Cytochrome c556 from Rhodobacterales is a c-type cytochrome, a member of a family of heme proteins, and the chain used here may be a single domain of it. The site of interest is a loop between helices, together with the helical surface on either side. It offers exposed backbone and a few hydrophobic side chains among many charged ones.

Target sequence: MNRTTLAIGIALALVAGGALAHSGVKNATVLARMELMKDMGRQMKVLGRMDKGFINFDAGAVQVAVARIAVLAEKTPTLFEAPAQDPNSEALPVIWDDFSTFAQEAQALEMVTARLTIVQQIDLHPALKQLGAACKSCHGRFRK

Starting binder, a helical miniprotein of 91 residues: RRRPRRLFNKYYESEDDEEFREFKEANQAFSDYFSKKHGIDWETDEETLEALEDDFYDLAEEILEEAEEDAEENGENVFDAFKRRLRRREQ

The two are predicted to dock like this:
């Protein structure tokens, strides 16, 4: 499907086809950044579904999700270090104007994951508030 | 039409422990209803869940709106009214 400006320009042929290996994103680094953020969002949604009662609480599944968020947060500064942009990316250029703050936000998320203890269902709601706040803090400055 | 998640968020943010517990129980019933209706498995098909997420929350909000009206009219617990509305939809 046409993912924006790519394509009509089938006559342009530069980024045809919209839907695209790709959503139209050709830079491998930008694609990896987008996939990292999607993966993190999936982990947060699993936790959220348990906390909302849509699925049963499972402490093991919680630990897997939190551990994955920690890994993704740890990788974030390195993955985002080089400036690279794409019209289809939601990442703002201000990331590279203030990269030290961006990296600090990723490290703060990692630190939240490291200090959480979620062994019973009652632990999940406060933990999700902390994780969500860290996500929102970064997104408020660095995402469209 | 996209529904704001105003009522859902109100109950999700409740500081009343019993209300929050009842909300989660109602949500479990809703999740069972929605999953059965669409033939989905919450644990295995993230792509389908993403595709239906807006419909999921829109329907939950719609039923919450109806349940609040019923609860006000009948002097009853909103989550009892919510579950009753779900049972009617299963028929």
């Amino acid at each position: 499907m046409n993912r924006t400006t790519l394509a009509i320009g089938i006559a342009l042929a530069l980024v045809a086809g919209g839907a695209l290996a790709h959503s139209g994103v050709k830079n491998a680094t930008v694609l990896a950044r987008m996939e990292l953020m999607k993966d993190m969002g999936r982990q947060m949604k699993v936790l959220g579904r348990m906390d909302k009662g849509f699925i049963n609480f499972d402490a093991g599944a919680v630990q897997v999700a939190v551990a994955r968020i920690a890994v993704l947060a740890e990788k974030t500064p390195t993955l985002f270090e080089a400036p690279a942009q794409d019209p289809n990316s939601e990442a703002l250029p201000v990331i590279w104007d203030d990269f030290s703050t961006f990296a600090q936000e990723a490290q703060a998320l990692e630190m939240v994951t490291a200090r959480l203890t979620i062994v019973q269902q009652i632990d999940l709601h406060p933990a999700l508030k902390q994780l969500g706040a860290a996500c929102k803090s970064c997104h408020g400055r660095f995402r469209k | 039409r996209r529904r704001p998640r105003r009522l859902f968020n109100k109950y999700y943010e409740s500081e009343d422990d019993e209300e929050f517990r009842e909300f989660k129980e109602a949500n479990q019933a809703f999740s069972d209803y929605f999953s059965k209706k669409h033939g989905i498995d919450w644990e295995t098909d993230e792509e389908t869940l993403e595709a239906l997420e807006d419909d999921f929350y829109d329907l939950a909000e719609e039923i919450l709106e109806e349940a609040e009206e019923d609860a006000e009219e009948n002097g009853e617990n909103v989550f009892d009214a919510f579950k009753r509305r779900l049972r009617r939809r299963e028929q």

The target's loop runs through G53, F54, I55, N56 and D58, with K45, R49, D51 and K52 just before it and I122 and H125 on a later helix. Each trial makes one swap in the binder and compares the result with the incumbent, the best design so far. All structures and outcomes are computed, not measured, and real binding may differ.

Trial 1 makes the swap F20→E in the binder's second helix, and predicted binding is greatly reduced. F20 rests against the target's H125, whereas the glutamate variant has no reliably modelled position on the target. A flat aromatic ring is a natural partner for histidine, and a flexible, charged side chain probably cannot supply the same surface.

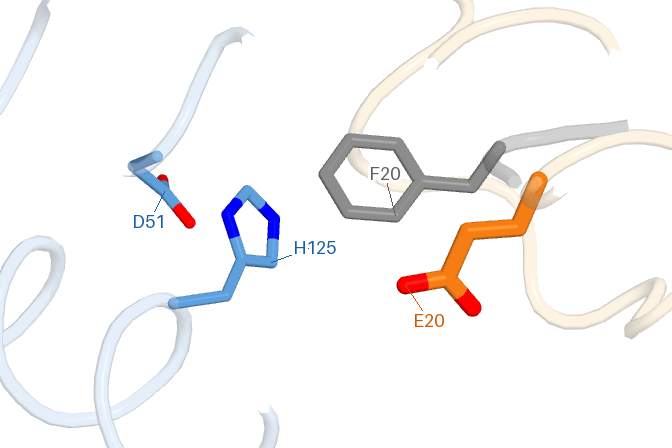
F20→E near the target's D51 and H125, with the variant laid onto the earlier pose; the old side chain is gray, the new one orange and the target's residues blue. In every panel, a dashed line is a polar contact in that particular model; the description keeps to bonds found in a majority of the models.

Trial 2, Y12→M in the first helix, comes out far behind in the prediction. Y12 hydrogen-bonds to the target's D51 and lies against D51, K52 and H125. With methionine, the binder's placement becomes uncertain. The swap keeps some hydrophobic bulk but removes both ring and hydroxyl, so either or both may matter.

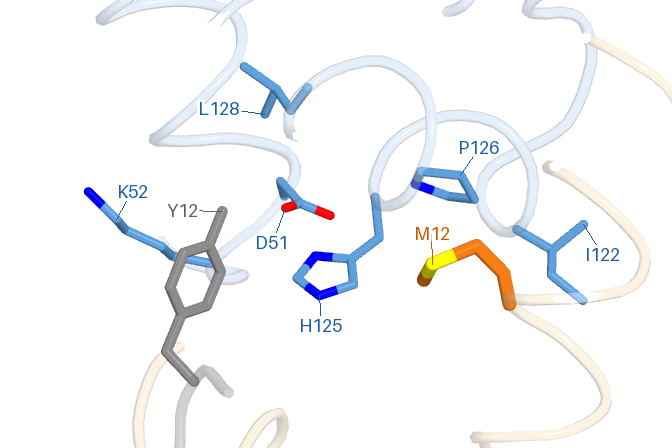
Y12→M laid onto the earlier pose, with target residues including D51, K52 and H125.

In trial 3, F56→S in the third helix leaves predicted binding essentially unchanged. Serine gives up the contact that F56 makes with the target's F54. Elsewhere, the binder's Q28 reaches the target's G53, its E53 changes salt-bridge partner from K45 to R49, and its Y57 trades a hydrogen bond to K52 for packing. These adjustments may offset the lost ring. The incumbent keeps F56.

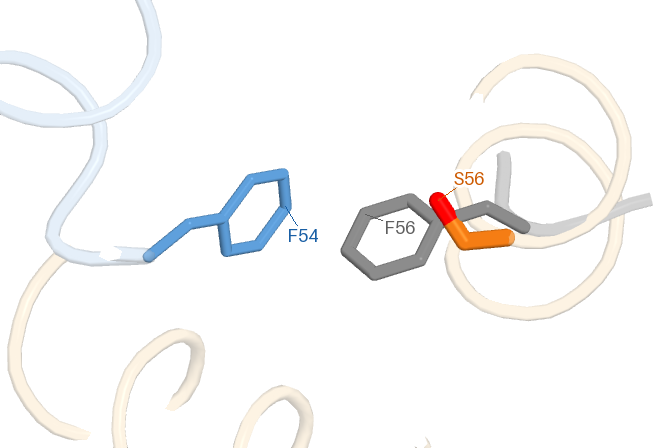
F56→S beside the target's F54.

Trial 4 tries Y12→E, which underperforms badly in silico. The tyrosine's contacts with the target's D51, K52 and H125 again give way to an unresolved arrangement. Glutamate would put a negative charge near D51, but uncharged methionine fares poorly too, so the likelier common cause is the loss of a ring that both packs and donates a hydrogen bond.

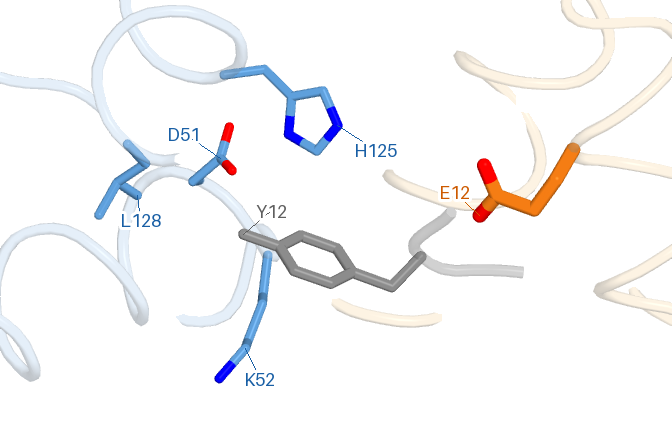
Y12→E laid onto the earlier pose, with the target's D51, K52, H125 and L128.

Trial 5, E46→Q in the third helix, is level with the incumbent in the prediction and is not adopted. E46 lies against the target's R42 and forms a salt bridge with R49, while glutamine only grazes V46 and R49. In this design the salt bridge seems dispensable, at least when a neutral polar residue of similar size takes over.

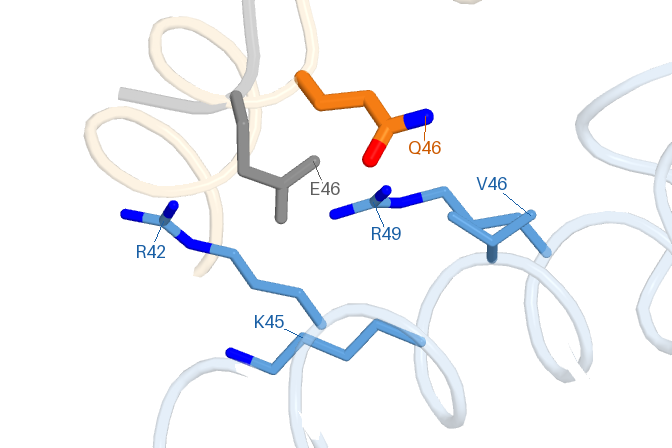
E46→Q with the target's R42, K45, V46 and R49.

With F20→T, trial 6 is far inferior by the score. Threonine loses the contact with the target's H125 and finds no lasting substitute, and the binder is modelled in a different pose. Since this replacement is neutral, the position appears to need the reach and surface of the ring, beyond merely being free of charge.

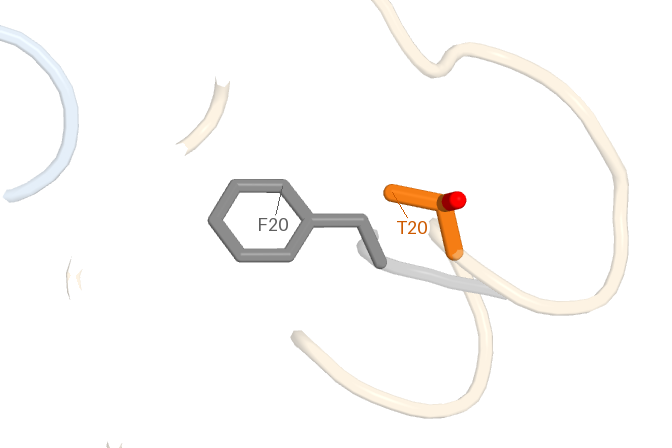
F20→T, with the old binder laid onto the new pose and no target residue close enough to draw.

Trial 7 swaps F8→Y in the first helix, and predicted binding falls sharply. F8 sits against the target's K52 and F54, but the tyrosine variant cannot be placed with confidence. The only addition is a hydroxyl at the tip of the ring. It may lack room or a polar partner there, though the contacts do not settle the cause.

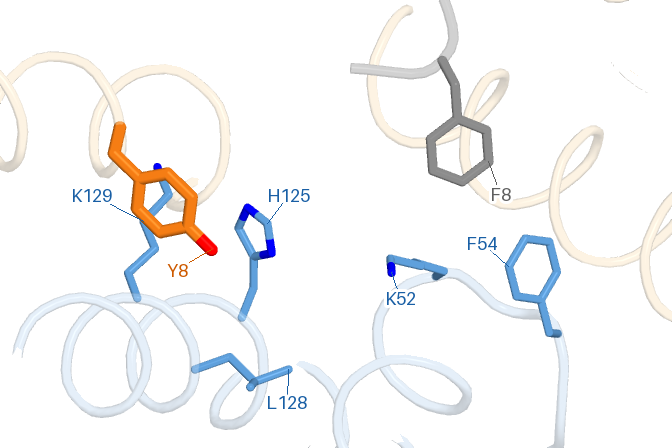
F8→Y laid onto the earlier pose, with target residues including K52, F54 and H125.

Trial 8, L49→I in the third helix, makes no appreciable difference in silico. Both side chains just brush the target's R49, and so light a contact presumably cannot distinguish two hydrophobic isomers. Leucine stays.

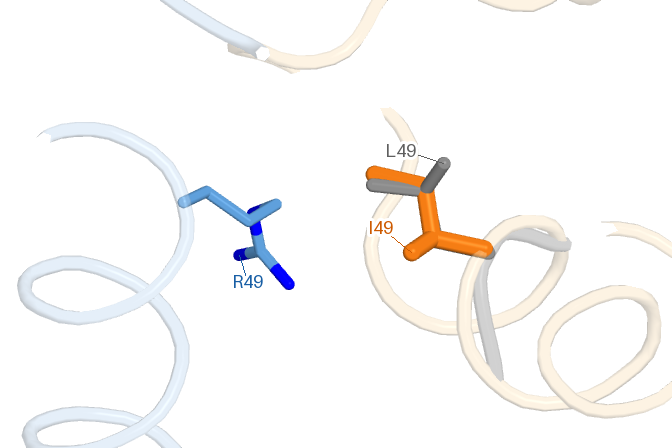
L49→I beside the target's R49, with the old binder laid onto the new pose.

For F20→P, in trial 9, predicted binding is much reduced. The ring that meets the target's H125 is gone, and no dependable pose emerges. Proline may also disturb the helix, but that explanation is not required: glutamate, threonine and proline differ widely in chemistry, and all lack phenylalanine's aromatic face.

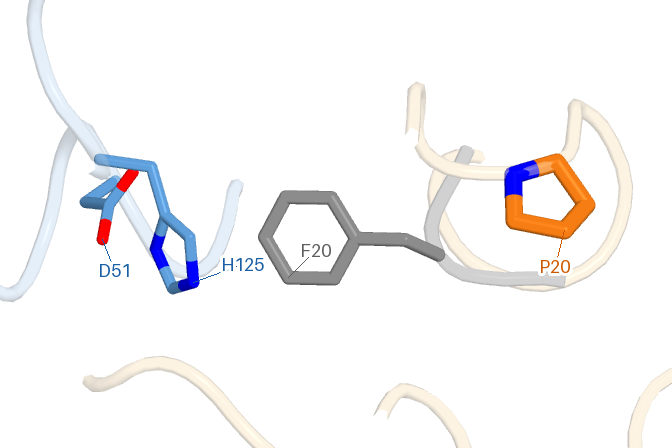
F20→P laid onto the earlier pose, near the target's D51 and H125.

Trial 10 introduces S31→D in the second helix and finishes well behind the incumbent in the prediction. S31 nestles against the target's F54 and hydrogen-bonds to its backbone, whereas the aspartate variant has no well-defined docking. Serine is small and can donate a hydrogen bond. Aspartate is larger, charged and normally only an acceptor, which probably suits such close approach to the loop poorly.

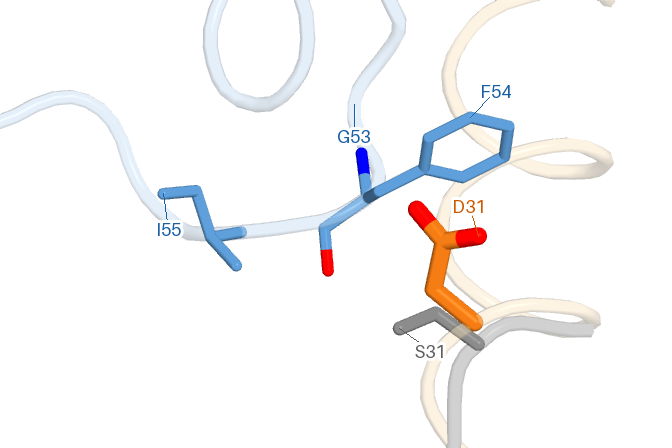
S31→D laid onto the earlier pose, beside the target's G53, F54 and I55.

Trial 11, N27→M in the second helix, outperforms the starting design in silico and becomes the incumbent. N27 hydrogen-bonds to the backbone of the target's K52 and touches F54, while methionine makes only a glancing contact with K52. The pose shifts, however. The binder's K24 gains a salt bridge to the target's D51 and a hydrogen bond to its backbone, S31 moves its backbone hydrogen bond from F54 to G53, and both F8 and S31 stop packing against F54. The benefit seems to lie in this reseating more than in anything methionine touches. Giving up one hydrogen bond can let the rest of an interface fit better.

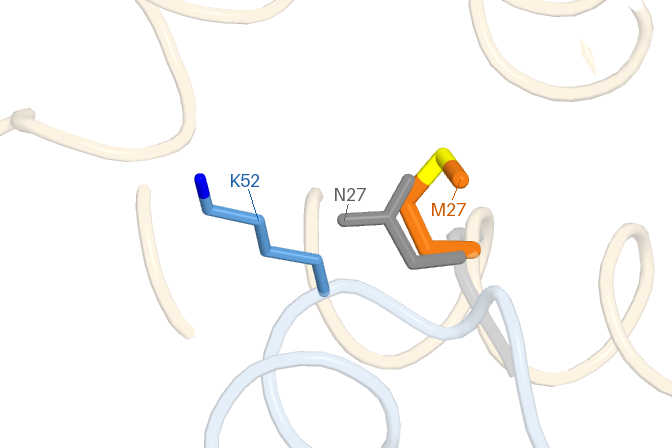
N27→M beside the target's K52, with the old binder laid onto the new pose.

In trial 12, D17→P improves predicted binding, and the new incumbent carries both P17 and M27. Neither aspartate nor proline keeps any contact with the target, so the contacts do not explain the gain. The residue lies near the start of the second helix, where proline is often well accommodated, and it might steady the stretch that presents F20 and K24.

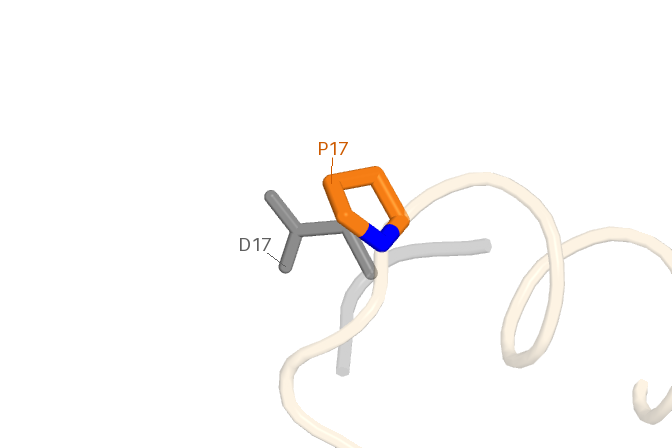
D17→P, with no target residue close enough to draw.

Trial 13, Y57→F in the third helix, roughly ties with the incumbent in the prediction. Either ring lies against the target's K52, although the binder's E53 loses its packing against R49 in the variant. Y57 makes no hydrogen bond to the target in the incumbent's pose, which may be why its hydroxyl can be spared. Tyrosine is retained.

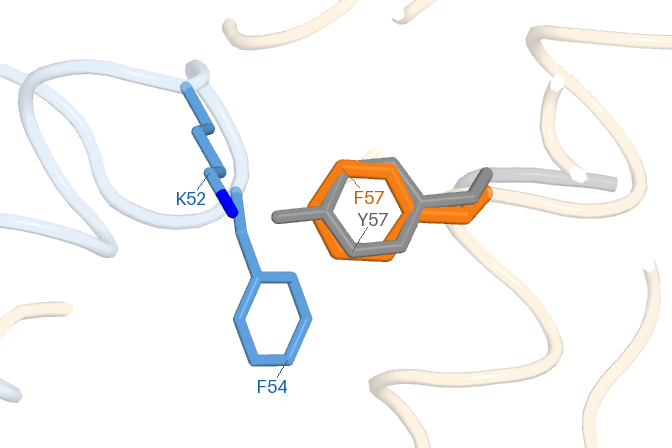
Y57→F with the target's K52 and F54.

Trial 14 makes the swap E72→K, farther along the third helix, and predicted binding is about the same. Neither residue engages the target, and reversing a charge away from the interface appears to matter little. The swap is not carried forward.

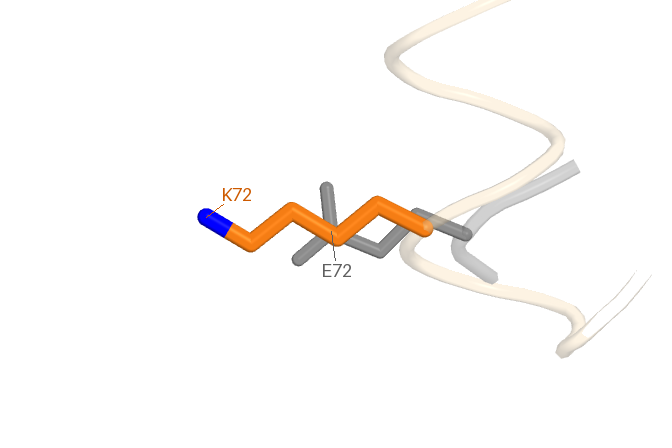
E72→K, with no target residue near enough to show.

E46→K, in trial 15, underperforms in silico. In the incumbent, E46 forms salt bridges with the target's K45 and R49, and lysine holds on to neither. The binder's F20 and K24 also lose contact with the target's I122, and its F34 with F54. Given that glutamine is tolerated in the starting design, repulsion from this basic patch may count for more than the missing salt bridges alone.

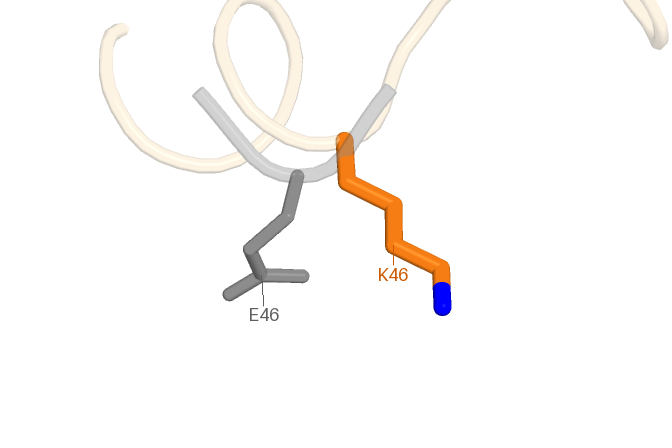
E46→K, with the old binder laid onto the new pose and no target residue close enough to draw.

Trial 16, E90→R in the fourth helix, is neither ahead nor behind in the prediction. Position 90 has no persistent contact with the target before or after. A hydrogen bond appears between the binder's Q28 and the target's N56, but it brings no evident advantage, and the incumbent stands.

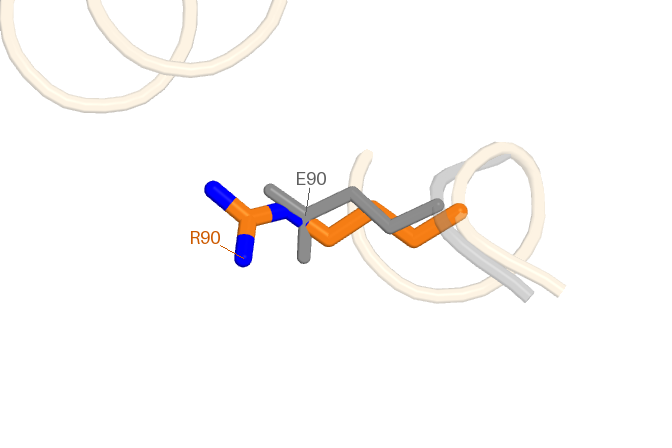
E90→R, with no target residue within drawing range.

Trial 17 swaps E53→D in the third helix, and the variant is markedly inferior by the score. E53 forms a salt bridge with the target's R49 and packs against R49 and F54. Aspartate has the same charge but is one methylene shorter, and it sustains none of these contacts. The pose shifts: the binder's F8 and M27 now touch the target's F54 and S31 bonds to its backbone, while K24 loses its bonds to D51 and F20 leaves I122. This partly undoes the rearrangement seen with N27→M, suggesting that glutamate's reach helps hold the favored pose.

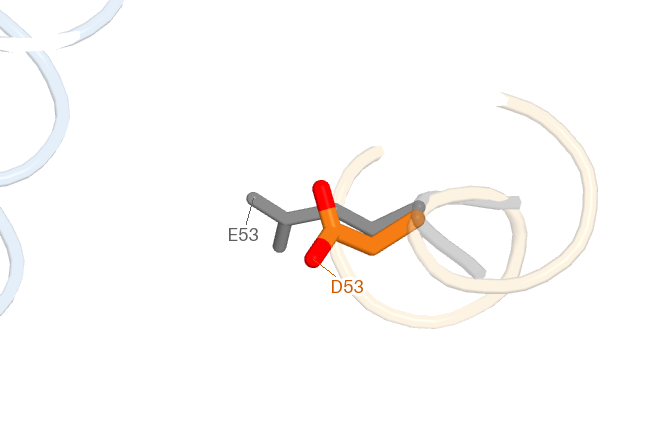
E53→D, with the old binder laid onto the new pose and no target residue close enough to draw.

Trial 18, E46→W, comes out far behind in the prediction. The salt bridges to the target's K45 and R49 are replaced by packing against R42, K45, V46 and R49, and the binder adopts a different pose. Tryptophan touches more residues, but its bulk probably draws or pushes the binder out of its better arrangement.

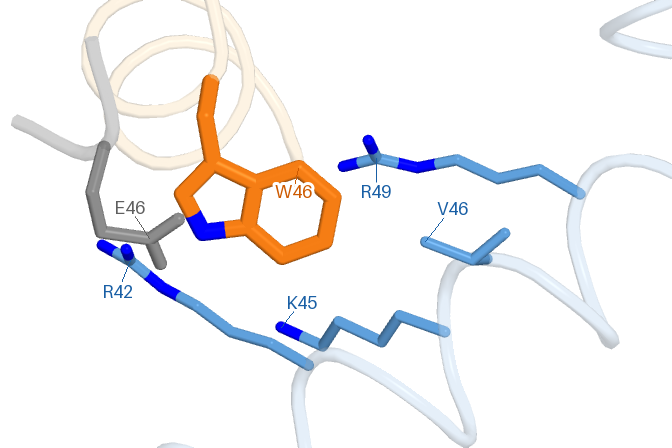
E46→W with the target's R42, K45, V46 and R49, the old binder laid onto the new pose.

The best design overall combines N27→M and D17→P. It far outperforms the starting binder in silico, and its interface is predicted with confidence.

Final sequence: RRRPRRLFNKYYESEDPEEFREFKEAMQAFSDYFSKKHGIDWETDEETLEALEDDFYDLAEEILEEAEEDAEENGENVFDAFKRRLRRREQ

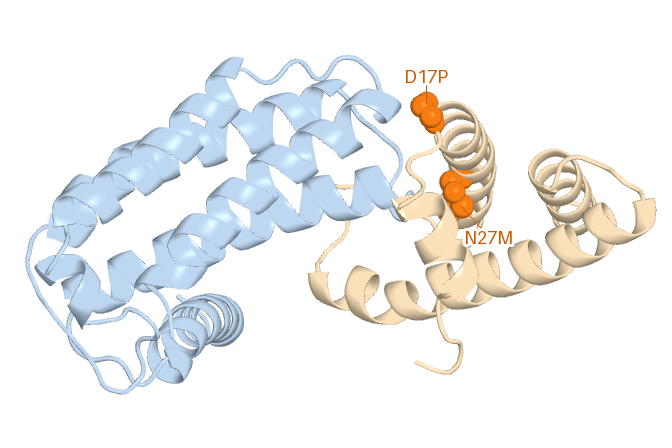
The whole final complex, with the target pale blue, the binder pale orange and the side chains that differ from the start as orange spheres.

The predictions favor a binder that meets the target's D51, K52, I122 and H125 with aromatic rings: phenylalanine at binder positions 8 and 20, and tyrosine at 12. Every replacement tried at these positions costs heavily in predicted binding, even an added hydroxyl at 8. Beside the loop, they favor a small hydrogen-bond donor at 31, where serine bonds to the target's G53 and N56. Methionine at 27 goes with the pose in which the binder's K24 pairs with D51, and proline at 17 helps without touching the target.

In the final model, the target's F54 is surrounded by the binder's F34, I40, L49, L52, E53 and F56, and the basic K45 and R49 are met by E46, E50 and E53. The predictions favor full-length glutamate at 53, and glutamate at 46, where glutamine is tolerated in the starting design. Positions 49, 56, 57, 72 and 90 accept the single swaps tried, each in the design where it is tested. What the predictions disfavor is losing the rings at 12 and 20, altering the one at 8, putting aspartate at 31, shortening the acid at 53, or placing positive charge or a bulky ring at 46.